The target is a transcriptional regulator from Bacillales, possibly a single domain of it.

Target sequence: MQNEQRTQLNVRLQKETLQKLDEIVEYYQENTKIGRIYKADVLADIIEKSYEVMKKQKSINARKF

Starting antibody Fv, with heavy (HC) and light (LC) chains each numbered sequentially: VH: QVQLVQSGAEVKKPGASVKVSCKASGYDFASPVLNWMRQAPGQGLEWMGWIDLENGNTTYADKFQGRVTFTLDTSISTAYMELSRLRSDDTAVYYCARYNILQFSLEYWGQGTLVTVSS VL: DVVMTQSPLSLPVTLGQPASISCRSSQSLRLSKISSFLHWYLQKPGQSPQLLIYLGFLRYSGVPDRFSGSGSGTDFTLKISRVEAEDVGVYYCMQSRTDPLTFGQGTKLEIK

This is the structural model for those sequences.
Amino acid sequence: MQNEQRTQLNVRLQKETLQKLDEIVEYYQENTKIGRIYKADVLADIIEKSYEVMKKQKSINARKF
Amino acid sequence: QVQLVQSGAEVKKPGASVKVSCKASGYDFASPVLNWMRQAPGQGLEWMGWIDLENGNTTYADKFQGRVTFTLDTSISTAYMELSRLRSDDTAVYYCARYNILQFSLEYWGQGTLVTVSS
Amino acid sequence: DVVMTQSPLSLPVTLGQPASISCRSSQSLRLSKISSFLHWYLQKPGQSPQLLIYLGFLRYSGVPDRFSGSGSGTDFTLKISRVEAEDVGVYYCMQSRTDPLTFGQGTKLEIK
């Protein structure tokens, strides 16, 4: 299963970007039963999804060349 | 809005081939591949493979490797599925569906094409 | 191949009552703590399948909020809080983590 250890990431983002993150957290919170959802959970989810999209794009571009 | 319109029902004899078309209207950048499924009467859904709508690359399920071919005619926004050496157990409704890479799911489905194989 | 096992296979329900459908996968479908490569479809009589829930819990556009998806890893549940006549049909779970894409056997929901 996934490694449960966490490391800290400190970044500066535009206020509008952080507001969008807050909206996503609230949306997921309203649609899930897994308990409290935090910004870190949503950021991890976004990264995992984007990584899968990146892998799919590389696979498509590399095949049957 | 993406729509997928499939060709009409077909009746075939064993040993023949069938070619089902799937015409797409409305392009969705997030849906770069088209999947093919089939559903035998009273049964569940079975994946046959997919084709990349931009470059024509294909992946076929092992069960159909060697009997199925997916092709594109981009000039009329149409994909094709051809299944050869038909058997009676190939009788099914055949579906095309678009995979949305942001949802990781089959978002848009064609209406289905009944292919009946009988002697 | 990832085997998807649904229960029950037949689900008679009284109008207005809740319904629950279970789906289990032979391998983990986890994408993250929140999301899974698990999706739910409804095939109404005579129609093609339509997407209801994707990534384990997100309702597709136009799907009423009486439908909800939950679960993670290998154990997933679709719930309908109050069954309506339009909910009749066969429900399928589907995994998209690995090719081949695989579906559960289907759960036929009908009004008794």

All structures and binding effects described here are computed predictions, which only experiments could confirm.

## Candidate 1: LC 58

The edit is L to N at LC position 58, in CDR-L2, where the leucine lies against Y27 and Y28 on a target helix. The candidate is superior to the starting design by the score and becomes the best design so far. LC N58 trades that packing for a hydrogen bond to target Y27. A small polar side chain may suit this spot because tyrosine offers a hydroxyl as well as a ring.

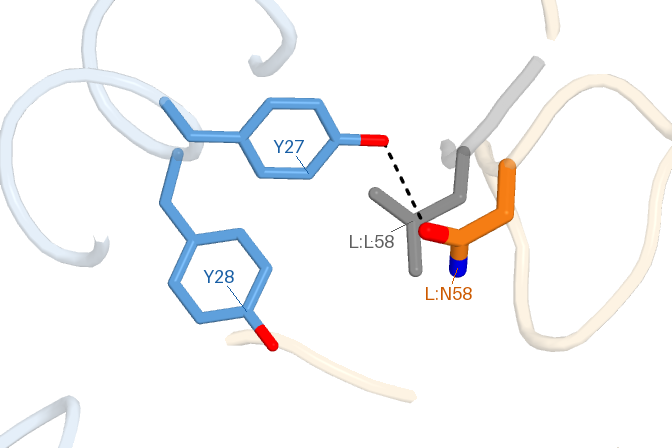
L to N at LC position 58 beside target Y27 and Y28, with the old side chain gray, the new one orange and target residues blue. Only one of the repeated predictions is pictured each time, with dashes for its possible hydrogen bonds; only those that persist from model to model count as bonds in the text.

## Candidate 2: LC 31

In CDR-L1, the edit is L to Q at LC position 31, whose leucine rests on target E48 and K49. This is expected to hurt badly, and the leucine stays. The variant cannot be placed reliably on the target, so there are no new contacts to read. The leucine probably covers the hydrocarbon stems of those charged residues, a job that a polar amide does less well.

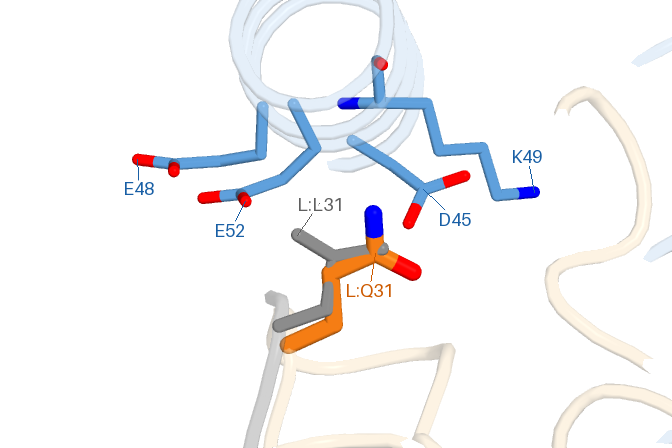
L to Q at LC position 31, with target D45, E48, K49 and E52.

## Candidate 3: LC 33

Here the edit is K to Y at LC position 33. This CDR-L1 lysine lies against target D41, forms a salt bridge with it, and hydrogen bonds to the backbone of target R36. By the score, the candidate is inferior to the best design so far. The tyrosine touches target I34 and D41 and bonds to the backbone of target I34, but being neutral it cannot keep the salt bridge. The new contacts apparently do not repay that loss.

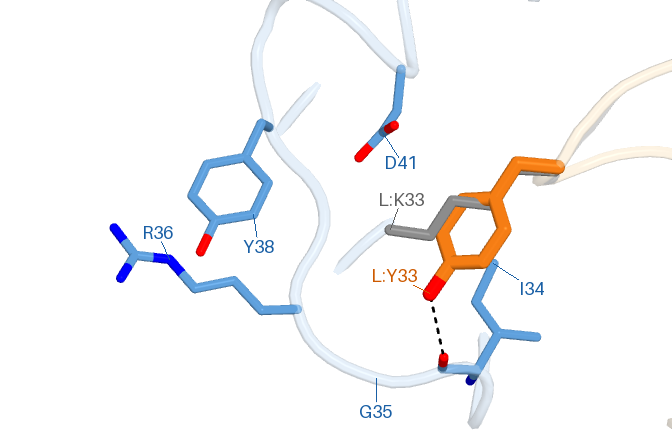
K to Y at LC position 33, near target I34, R36 and D41.

## Candidate 4: HC 50 and 58

Two CDR-H2 edits come together: W to H at HC position 50 and T to E at HC position 58. The tryptophan contacts target I60, while the threonine has no consistent partner. The pair is about level with the best design so far, and neither edit is kept. Neither new residue holds a lasting contact with the target. The tryptophan's packing may be dispensable, although the edits could also be offsetting each other.

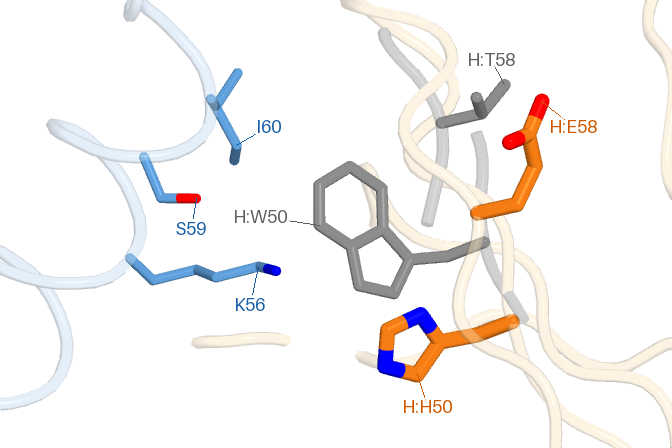
W to H at HC position 50 and T to E at HC position 58, with target K56, S59 and I60.

## Candidate 5: HC 57 and LC 33

This candidate combines N to F at HC position 57 with K to E at LC position 33. The CDR-H2 asparagine bonds to the backbone of target I60 and touches target K64, and the lysine holds target D41 and the R36 backbone. The combination is far inferior by the score and is dropped.

HC F57 now leans on target R63, and LC E33 only grazes target I34. The binder also shifts, losing the contact of HC D52 with target I60 and the hydrogen bond from LC S35 to target K49. Repulsion between the new glutamate and target D41 is a plausible cause, but neither edit is tested alone.

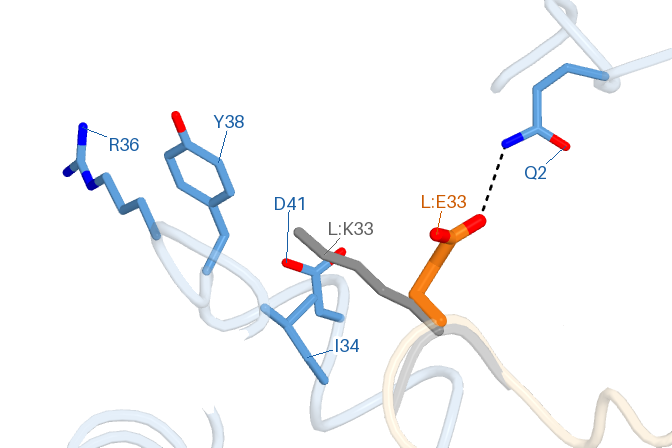
K to E at LC position 33, with target I34, R36 and D41.

## Candidate 6: LC 32

The edit is S to D at LC position 32, a CDR-L1 serine that sits against target D45 and hydrogen bonds to it. It is expected to hurt severely, so the serine remains. No dependable bound arrangement emerges for the variant. The likely trouble is that a hydroxyl able to donate a hydrogen bond gives way to a carboxylate, right beside the target's own negative charge.

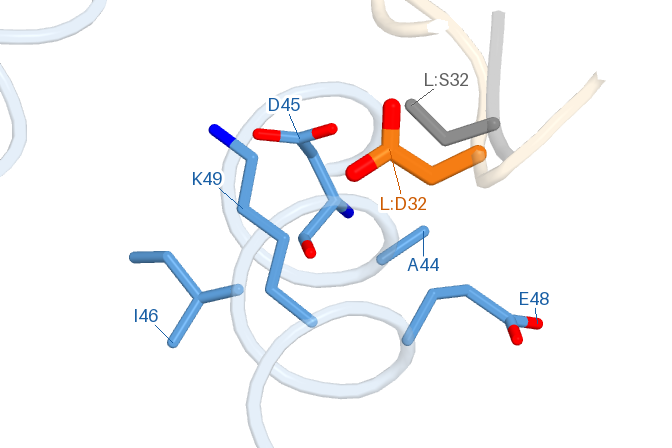
S to D at LC position 32, overlaid on the earlier design's pose, with target D45, E48 and K49.

## Candidate 7: HC 101

In CDR-H3, the edit is I to V at HC position 101, where the isoleucine brushes target V53, K56 and Q57. The score rates this candidate inferior, and it is set aside. Valine, shorter by one carbon, retains only a faint contact with target V53. The extra reach of isoleucine along the helix seems to matter even though its contacts are light.

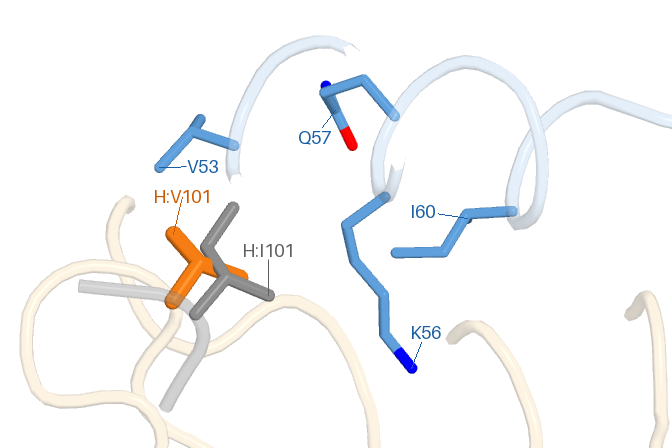
I to V at HC position 101, with target V53, K56, Q57 and I60.

## Candidate 8: HC 57

The edit is N to W at HC position 57, replacing the asparagine that bonds to the target I60 backbone and touches target K64. It is expected to make little difference and is not carried forward. The tryptophan lies against R63 and F65 at the target's C-terminal end. Its broad ring may recover through packing about as much as is lost with the hydrogen bond.

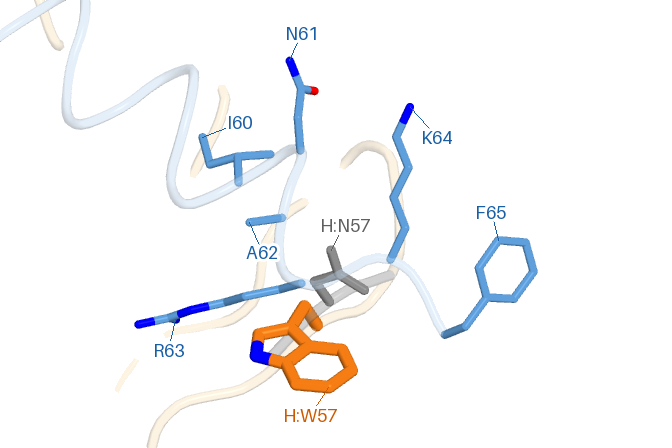
N to W at HC position 57, with target I60, R63, K64 and F65.

## Candidate 9: LC 99

In CDR-L3, the edit is D to N at LC position 99, a residue with no persistent contact on the target. The result is inferior by the score, and the aspartate stays. The asparagine finds no partner either, while elsewhere HC N55 gains a contact with target K64 and HC T59 a hydrogen bond to target R63. These contacts do not explain the decline.

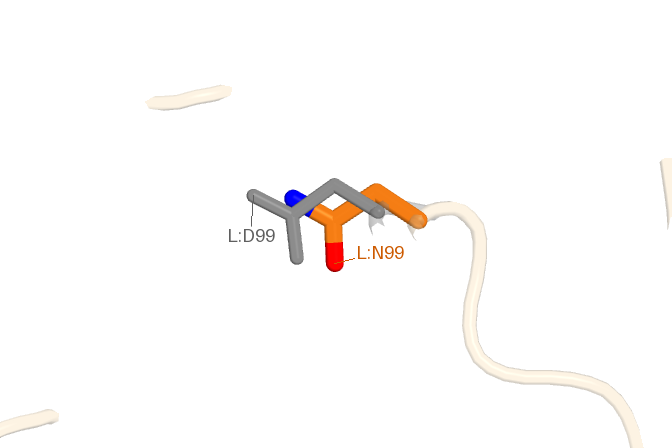
D to N at LC position 99, with no target residue near enough to draw.

## Candidate 10: LC 35

The edit is S to K at LC position 35, where the CDR-L1 serine hydrogen bonds to target D45 and K49. This candidate is far inferior by the score and is discarded. Its position on the target is too uncertain to assign contacts. Lysine could in principle pair with target D45, but it is probably too long for this space, and it brings a positive charge close to target K49.

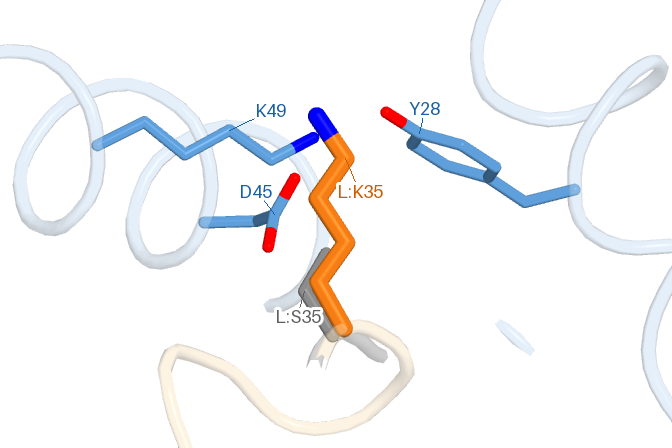
S to K at LC position 35, overlaid on the earlier design's pose, with target Y28, D45 and K49.

## Candidate 11: HC 104

Next is F to Y at HC position 104, in CDR-H3, whose ring lies across target K49, E52 and V53. The edit is expected to hurt a great deal and is not kept. The tyrosine still touches target K49 and E52 and adds a hydrogen bond to the K49 backbone. However, it loses target V53, and LC F37 comes away from target E52. Accommodating the hydroxyl may pull the ring out of a snug fit, at a cost the new bond cannot cover.

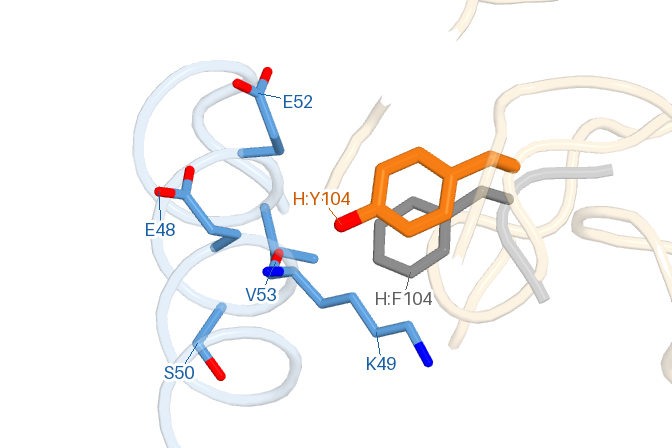
F to Y at HC position 104, with target K49, E52 and V53.

## Candidate 12: HC 33

In CDR-H1, the edit is V to Y at HC position 33, where the valine touches target I60. The score is essentially unchanged, so the valine is retained. The tyrosine keeps the I60 contact and extends to target K56. There seems to be room for a larger residue here, with little reward for filling it.

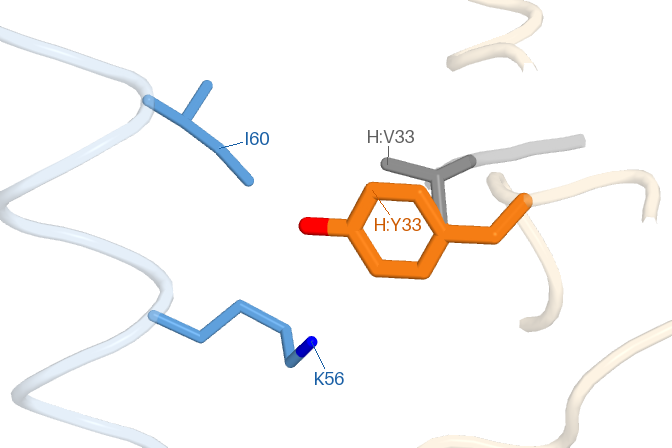
V to Y at HC position 33, with target K56 and I60.

## Candidate 13: HC 104

The edit is F to L at HC position 104, replacing the ring that spans target K49, E52 and V53. This is expected to hurt, and the phenylalanine stays. Leucine contacts only target E52, although nearby HC I101 settles against target K56. Hydrophobic character alone appears insufficient: taken with the tyrosine result, this suggests a site that favors a broad, flat ring without a polar tip.

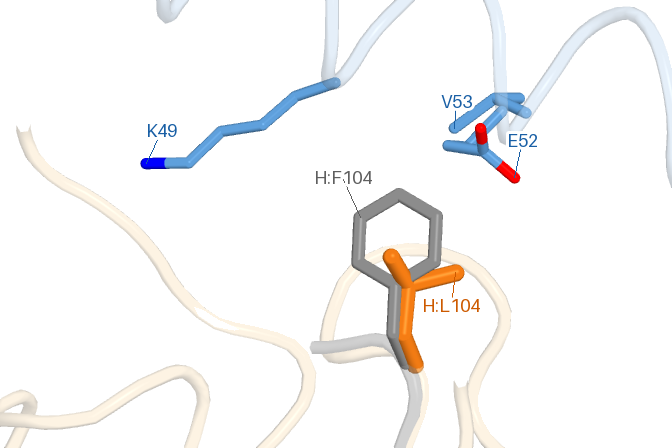
F to L at HC position 104, with target K49, E52 and V53.

## Candidate 14: HC 55 and 102

This candidate pairs N to L at HC position 55, in CDR-H2, with L to Y at HC position 102, in CDR-H3. The asparagine bonds to the backbone of target I60, and the old leucine just reaches target V53. The pair is superior by the score, and both edits join LC N58 in the best design so far.

HC L55 gives up the hydrogen bond and only skims target N61. HC Y102 makes fuller contact with target V53, and its neighbor HC I101 now rests against target Q57. Closer packing of CDR-H3 along the helix could account for the gain, but the credit cannot be divided between the edits.

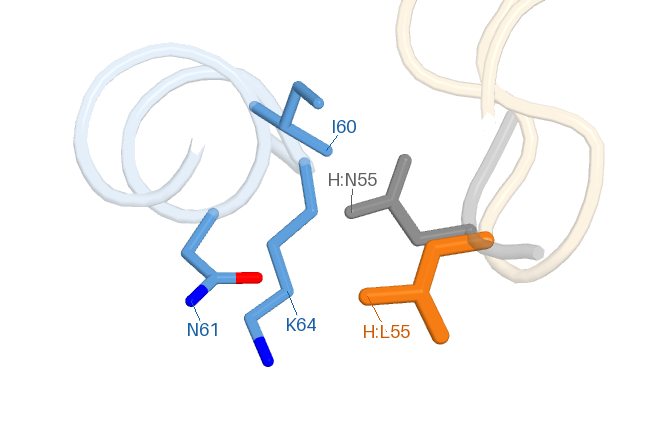
N to L at HC position 55, with target I60, N61 and K64.

## Candidate 15: LC 32

The edit is S to E at LC position 32, the serine that touches and hydrogen bonds to target D45. By the score it is far inferior to the best design so far, which stands. As with aspartate, the variant has no trustworthy placement on the target. Acids of either length fare poorly, which points to repulsion from target D45, though crowding may contribute since both are larger than serine.

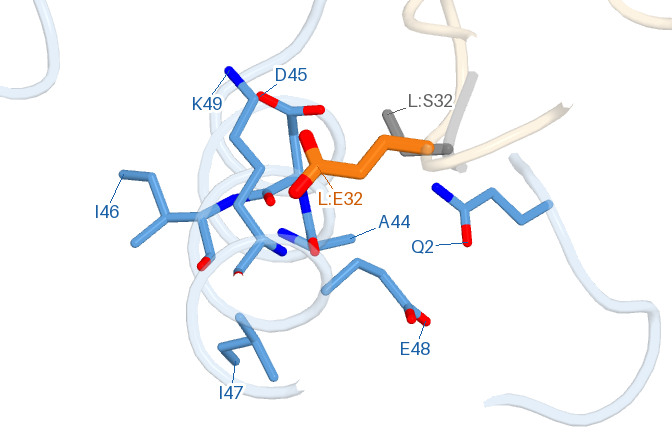
S to E at LC position 32, overlaid on the earlier design's pose, with target D45, E48 and K49.

## Candidate 16: HC 104

F to Y at HC position 104 is now tried with HC L55 and Y102 in place. The phenylalanine still covers target K49, E52 and V53. Once more the edit is expected to hurt greatly, and it is dropped. The tyrosine again bonds to the target K49 backbone and touches K49 and E52 while losing V53. This time LC F37 shows no loss of contact, so the problem more likely lies in the fit of the ring itself.

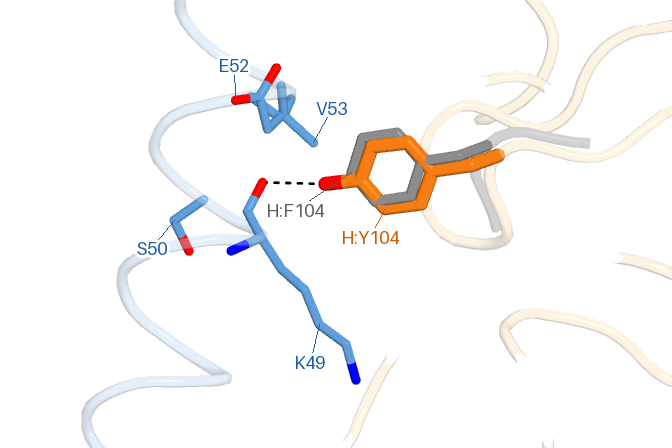
F to Y at HC position 104, with target K49, S50, E52 and V53.

## Candidate 17: HC 52

In CDR-H2, the edit is D to S at HC position 52, where the aspartate lies against target I60. It is expected to help, and this candidate becomes the best design so far. The serine makes only glancing contact with I60, while HC L55 now sits against target N61. Removing a charge from beside a hydrophobic side chain may lower the cost of shedding water, and the smaller residue may also let the loop settle.

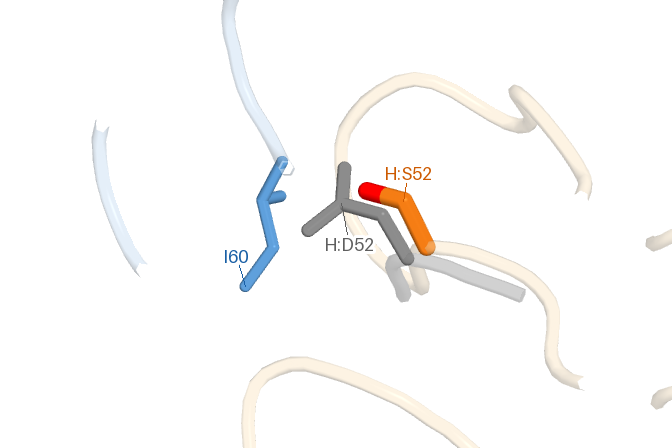
D to S at HC position 52, with target I60.

## Candidate 18: HC 55

The edit is L to Q at HC position 55, where the leucine contacts target N61. The two designs are about equal by the score, and the leucine is kept. Glutamine holds the same contact. HC N57 gains a hydrogen bond to the backbone of target S59, while HC I101 loses its packing with target V53 and LC F57 its packing with target Y27. These changes may cancel, and the position seems to accept either a polar or a nonpolar side chain.

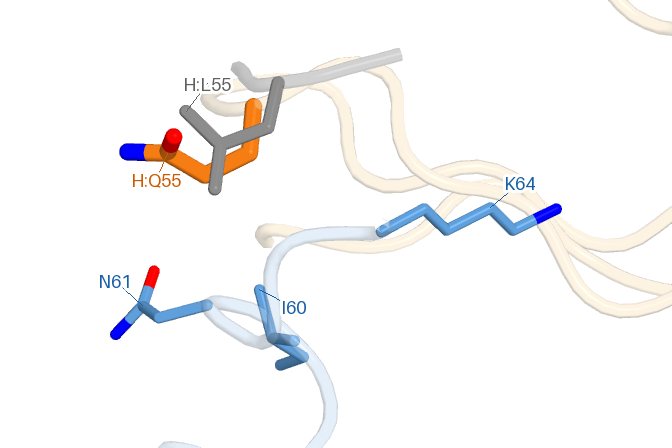
L to Q at HC position 55, with target I60, N61 and K64.

## The resulting design

The best design overall is candidate 17: VH: QVQLVQSGAEVKKPGASVKVSCKASGYDFASPVLNWMRQAPGQGLEWMGWISLELGNTTYADKFQGRVTFTLDTSISTAYMELSRLRSDDTAVYYCARYNIYQFSLEYWGQGTLVTVSS VL: DVVMTQSPLSLPVTLGQPASISCRSSQSLRLSKISSFLHWYLQKPGQSPQLLIYLGFNRYSGVPDRFSGSGSGTDFTLKISRVEAEDVGVYYCMQSRTDPLTFGQGTKLEIK

It carries L to N at LC position 58, D to S at HC position 52, N to L at HC position 55 and L to Y at HC position 102. It is far superior to the starting design by the score, and its interface is predicted with confidence.

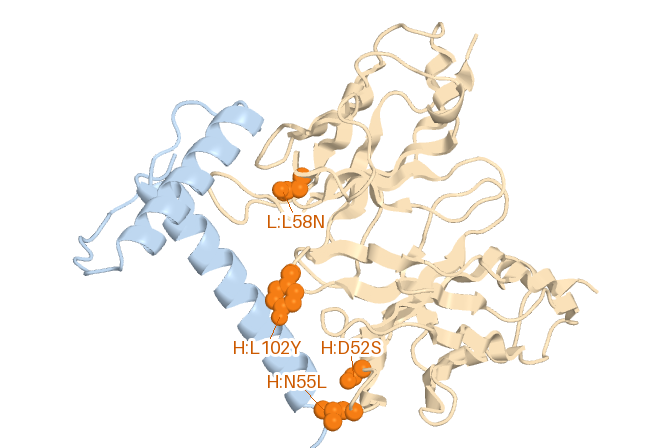
The whole final complex, with the target pale blue, the binder pale orange and the side chains that differ from the start as orange spheres.

## What this target wants

In CDR-L1, the predictions favor keeping a nonpolar LC L31 against target E48 and K49, small hydroxyl side chains at LC S32 and S35 for target D45, and a positive LC K33 for target D41. Acids at LC 32, lysine at LC 35, glutamine at LC 31 and loss of the charge at LC 33 are all disfavored. Other LC residues support the interface but are untested: LC I34 lies on target Y28, D41, V42 and D45, LC F37 on target E52, and LC F57 on target Y27, Y28, N31 and T32. Asparagine is preferred to leucine at LC 58, although its hydrogen bond is not among the final design's contacts. Aspartate is preferred to asparagine at LC 99, for no visible reason.

Along the target helix from K49 to Q57, the predictions favor close packing by CDR-H3. That means phenylalanine rather than tyrosine or leucine at HC 104, and isoleucine rather than valine at HC 101. HC Y99 meets target K56, and HC Y102, favored in combination with HC L55, covers target V53.

The region around target I60, held by HC P32, V33, W50 and N57, appears more tolerant, with a preference for small, neutral serine over aspartate at HC 52. Across the interface, an added hydrogen bond or a larger side chain is no guarantee of better predicted binding, and the edits to avoid most are those that disturb the CDR-L1 contacts around target D45 or the seating of HC F104.